# Designing a minibinder for CutA

A tryptophan sits on a strand of chloroplastic Protein CutA from Arabidopsis thaliana, sharing the target site with tyrosines and acidic residues. Every verdict on binding here rests on computed structures and interface assessments, not on experiments.

Target sequence: MEESSKTVPSIVVYVTVPNREAGKKLANSIVQEKLAACVNIVPGIESVYEWEGKVQSDSEELLIIKTRQSLLEPLTEHVNANHEYDVPEVIALPITGGSDKYLEWLKNSTRN

Starting minibinder, 92 residues: GRAEVERLRRRAGELFNALIEDLAGDPESRAAIATEGRIFARNQPGSEKFKKQLKRIIRVAERLMAKNRGNPDAYSHLRELLEVAQALLAEQ

In silico complex, binder last:
Amino acid sequence: MEESSKTVPSIVVYVTVPNREAGKKLANSIVQEKLAACVNIVPGIESVYEWEGKVQSDSEELLIIKTRQSLLEPLTEHVNANHEYDVPEVIALPITGGSDKYLEWLKNSTRN
Amino acid sequence: GRAEVERLRRRAGELFNALIEDLAGDPESRAAIATEGRIFARNQPGSEKFKKQLKRIIRVAERLMAKNRGNPDAYSHLRELLEVAQALLAEQ
Repeated sequence: MEESSKTVPSIVVYVTVPNREAGKKLANSIVQEKLAACVNIVPGIESVYEWEGKVQSDSEELLIIKTRQSLLEPLTEHVNANHEYDVPEVIALPITGGSDKYLEWLKNSTRN
Repeated sequence: GRAEVERLRRRAGELFNALIEDLAGDPESRAAIATEGRIFARNQPGSEKFKKQLKRIIRVAERLMAKNRGNPDAYSHLRELLEVAQALLAEQ
């Protein structure tokens, strides 16, 4: 394999949570299970969506999860099992680049 | 049936909103109610998460009633929320 294999394809995953306590609990368990290297908890978001024919607005918090692309499936399963919502938001964006040291740390901090 | 569940869900939503106003002087209780309302809007009747939440709503309502005996509007709405959650749970 190429020497650049010290990093792996990586993703940022967004998950919304209903409050700080839920966000901390989920973020901690994600990191403890090595399903992500880092989770940022962003307070103060407002989510606008249509539900049952009516536009609603909720105050929520956003988890920004940095992990390997290969862990998206088990991460999604973990979030589904441990989230308060029936259908939690779990969406991923590719990390197209970054500092090599950080991306190497991301790889070493997560499950193979 | 389904019509009764829909009526009870709508009433619970109204009670969550009313309690936000009733509990303006108690930020901790208000935050607990707001959290349950957000989760309630995101769960479907019949799911295991909906049942789990109903049981939690019952516990939260009982706890907040004990803390708010001196707030008649909150106490009355919390009692009704408790009854609505119990009725919803019985329909599951």

The binder meets CutA mainly through its second helix and the following loop. Residues belong to the binder unless assigned to the target.

## Round 1

Problem: What happens with histidine in place of Asn43?

Solution: The design ranks far worse. This loop asparagine hydrogen-bonds to the backbone of target Glu84 and Asp86. A ring may fit poorly there, but no reliable pose emerges to confirm it.

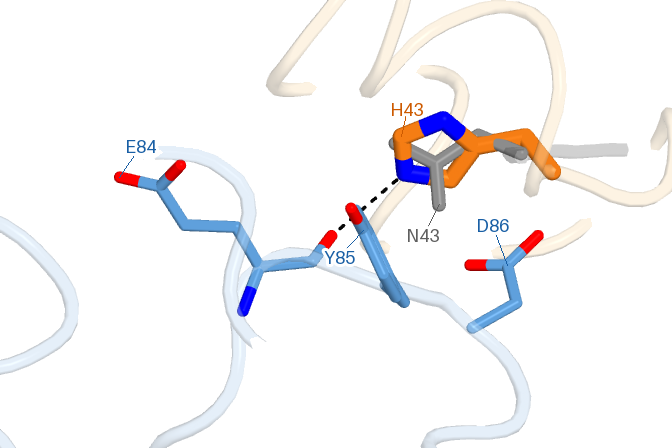
Histidine (orange) in place of Asn43 (gray), with target Glu84, Tyr85 and Asp86 (blue). These views use one predicted model apiece and draw its polar contacts as dashes; the text goes by what most predictions agree on, which may be fewer bonds.

## Round 2

Problem: How does valine in place of Gln44 fare?

Solution: The ranking hardly moves, so glutamine stays. This loop position trades packing against target Trp51 for packing against target Asp86, and keeps its backbone hydrogen bond to the latter, which needs no particular side chain.

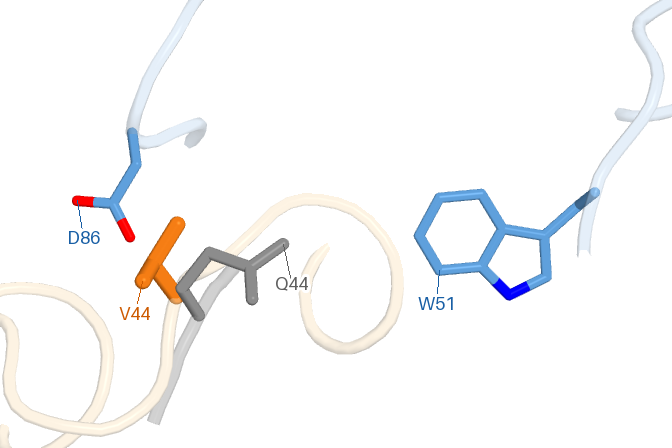
Valine in place of Gln44, with target Trp51 and Asp86.

## Round 3

Problem: What follows from histidine in place of Ser47?

Solution: The design performs about equally in silico and is set aside. The loop serine's hydrogen bond to target Asp86 dwindles to a glancing contact, suggesting that it contributes little.

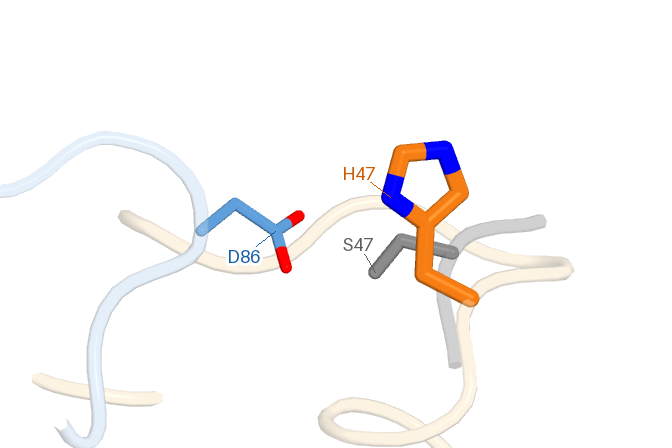
Histidine in place of Ser47, with target Asp86.

## Round 4

Problem: On helix 2, what does isoleucine in place of Arg42 do?

Solution: The modelled interface deteriorates. Arginine lies against target Tyr49 and Tyr85 and forms a salt bridge with target Glu60. Isoleucine lacks both reach and charge, which may be why its docking is uncertain.

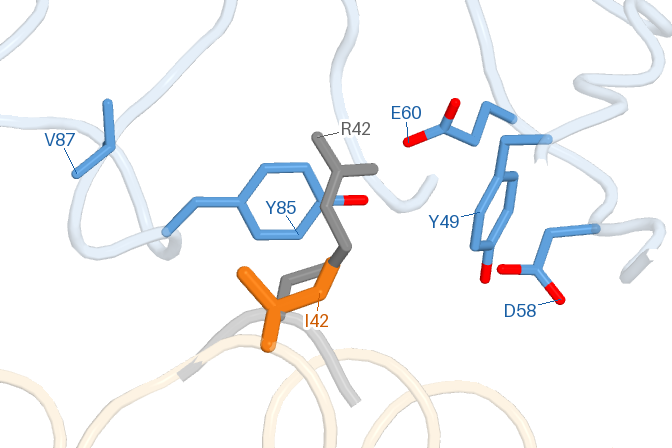
Isoleucine in place of Arg42, with target Tyr49, Glu60 and Tyr85.

## Round 5

Problem: What about tryptophan in place of Ala41, with methionine in place of Arg42?

Solution: Binding is less likely, by the model. Ala41 makes a backbone hydrogen bond to target Trp51, but the variant cannot be placed dependably for comparison. Lost charge at 42 or added bulk at 41 could be responsible.

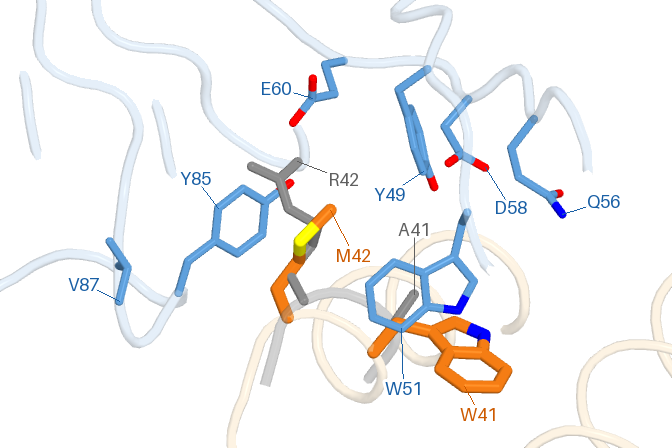
Tryptophan and methionine in place of Ala41 and Arg42, with target Tyr49, Trp51 and Glu60.

## Round 6

Problem: How do arginine in place of Ala41 and serine in place of Asn43 fare together?

Solution: The pair ranks better, giving a new best design so far. Arg41 keeps the backbone bond to target Trp51, packs against target Trp51 and Gln56, hydrogen-bonds to target Tyr49 and forms a salt bridge with target Asp58. Ser43 gives up asparagine's hydrogen bonds, while Phe40 and Arg42 gain contacts. A long, positive side chain seems suited to this aromatic, acidic patch, though neither replacement is tested alone.

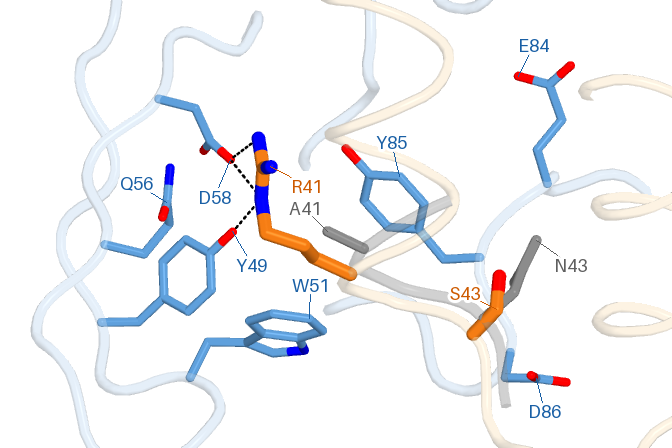
Arginine and serine in place of Ala41 and Asn43, with target Tyr49, Trp51, Asp58 and Asp86.

## Round 7

Problem: What is the effect of glycine in place of Ser47?

Solution: Predicted binding is essentially unchanged, and serine remains. As with histidine, the hydrogen bond to target Asp86 disappears at little apparent cost, perhaps offset by new bonds from Lys49 and Gln53.

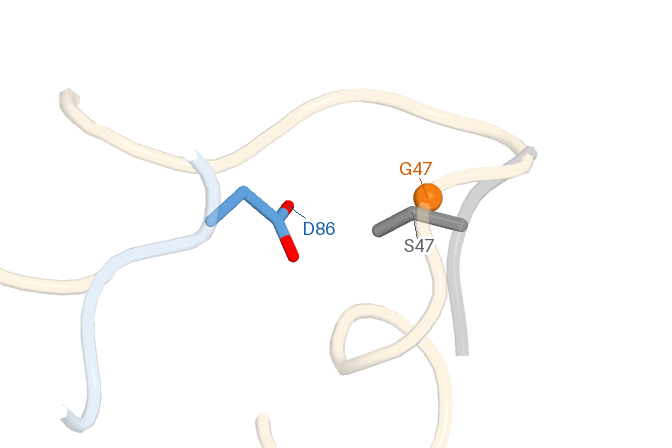
Glycine in place of Ser47, with target Asp86.

## Round 8

Problem: What comes of lysine in place of Arg38, plus isoleucine in place of Gly46?

Solution: This outperforms the best design so far in silico, and both replacements carry forward. On helix 2, lysine preserves the hydrogen bonds to the backbone of target Pro18 and Ser59. Loop position 46 makes no lasting target contact before or after. Arg42 and Gln44 gain contacts with target Val87, so the loop may settle differently, but the credit cannot be divided.

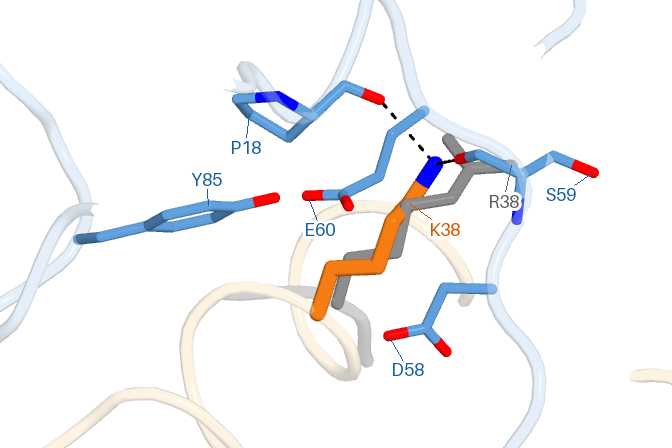
Lysine in place of Arg38, with target Pro18, Asp58 and Ser59.

## Round 9

Problem: How does the design respond to leucine in place of Arg42?

Solution: It ranks far worse, without a trustworthy pose. Arg42 by now forms salt bridges with target Asp58 and Glu60 and hydrogen-bonds to target Tyr49. Leucine's hydrocarbon side chain can do neither, which plausibly explains the drop.

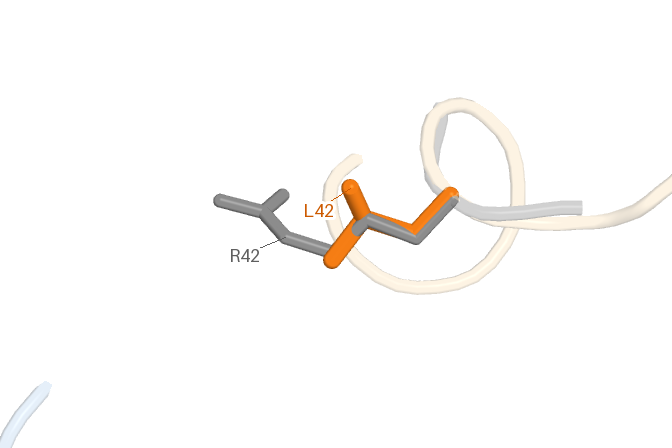
Leucine in place of Arg42, with the old binder laid onto the new pose and no target residue near enough to draw.

## Round 10

Problem: What about tyrosine in place of Arg41, alongside isoleucine in place of Arg42?

Solution: By the model, binding becomes far less likely, and the docking is unresolved. Both positive charges facing target Asp58 and Glu60 are removed, a probable cause, although each replacement's share is unknown.

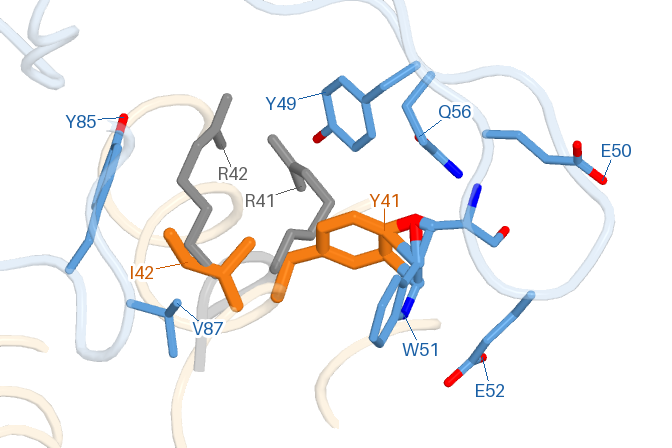
Tyrosine and isoleucine in place of Arg41 and Arg42, with target Tyr49, Trp51 and Tyr85.

## Round 11

Problem: What results from glutamate in place of Asn17 and histidine in place of Arg42?

Solution: The variant underperforms in silico. On helix 1, position 17 loses its hydrogen bond to target Gln56. His42 still rests against target Tyr49 and Tyr85 but lacks arginine's salt bridges. Packing alone appears insufficient, though Glu17 may also contribute.

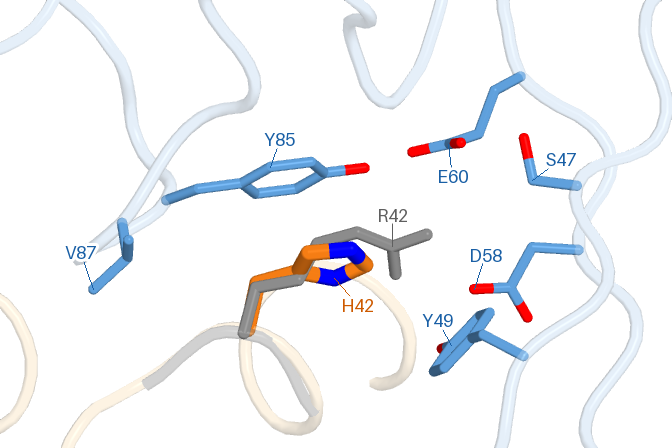
Histidine in place of Arg42, with target Tyr49, Asp58, Glu60 and Tyr85.

## Round 12

Problem: On helix 2, how does glutamine in place of Thr35 fare?

Solution: The modelled interface improves slightly, and glutamine is kept. Either residue hydrogen-bonds to target Asn19. Arg41 gains packing against target Tyr49 while other contacts lapse, so the small gain has no clear explanation.

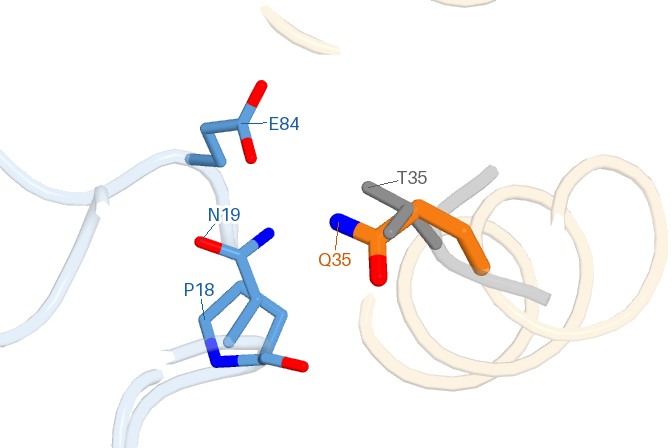
Glutamine in place of Thr35, with target Pro18, Asn19 and Glu84.

## Round 13

Problem: What happens with leucine in place of Phe40 and lysine in place of Gln44?

Solution: The result is about level with the best design so far, and neither is adopted. Leucine, on helix 2, maintains packing against target Trp51. Lysine keeps the contacts with target Asp86, though not with target Val87.

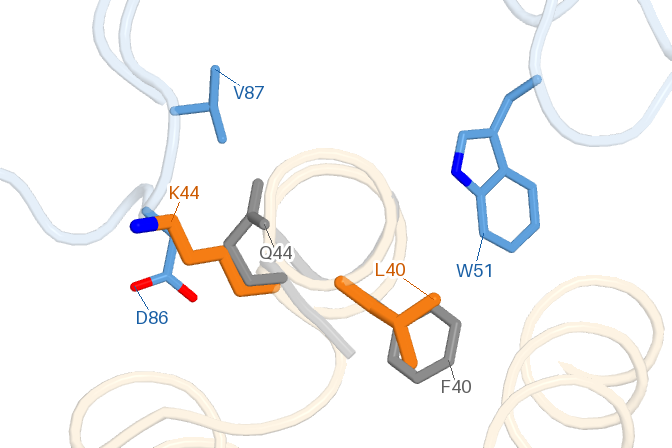
Leucine and lysine in place of Phe40 and Gln44, with target Trp51, Asp86 and Val87.

## Round 14

Problem: What does valine in place of Phe40 do?

Solution: The design ranks worse. Steady contact with target Trp51 is lost, probably because valine is too short to reach where phenylalanine and leucine do. Glu6 also comes near target Glu52, possibly adding repulsion.

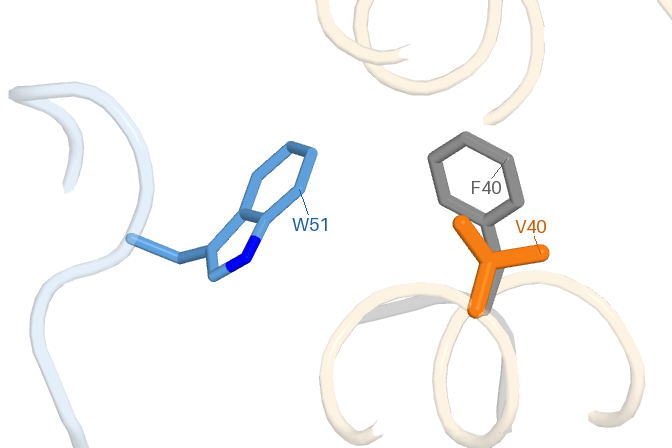
Valine in place of Phe40, with target Trp51.

## Round 15

Problem: On the binder's helix 3, what follows from tyrosine in place of Lys49?

Solution: The modelled interface deteriorates. Lysine hydrogen-bonds to the backbone of target Asn80, His83 and Tyr85, whereas tyrosine bonds to that of target Asn80 and Ala81. A flexible, charged amine likely suits this cluster of carbonyls better than a hydroxyl on a rigid ring.

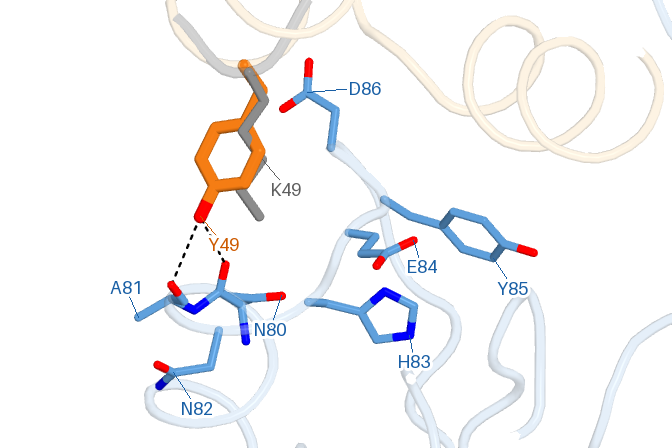
Tyrosine in place of Lys49, with target Asn80, Ala81, His83 and Tyr85.

## What CutA wants from a binder

The overall best design comes from round 12 and ranks far better than the start, with a confidently predicted interface. Its replacements are Gln35, Lys38, Arg41, Ser43 and Ile46.

Final sequence: GRAEVERLRRRAGELFNALIEDLAGDPESRAAIAQEGKIFRRSQPISEKFKKQLKRIIRVAERLMAKNRGNPDAYSHLRELLEVAQALLAEQ

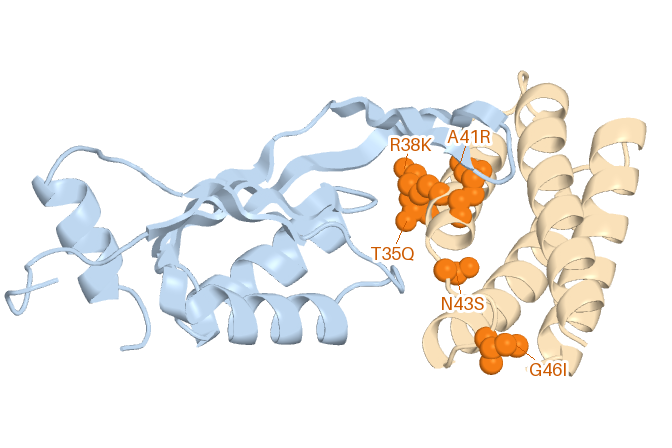
The final complex, with the target pale blue, the binder pale orange and side chains that differ from the start as orange spheres.

The predictions favor long, positive side chains that lie across the target's aromatic rings and reach its acids. Arg42 is the clearest case, pairing with target Asp58 and Glu60: every variant lacking it ranks lower. Arg41 offers similar chemistry beside target Trp51, though it is never changed alone.

Around this core, the model prefers a hydrophobic residue at 40 long enough to reach target Trp51, and lysine at binder position 49 to bond with the target's backbone. Lysine or arginine at 38 bonds to backbone too, and glutamine has a slight edge at 35. Loop positions 44 and 47 tolerate the replacements tried. The predictions argue against histidine at 43, valine at 40, tyrosine at 49 and, most consistently, giving up arginine at 42.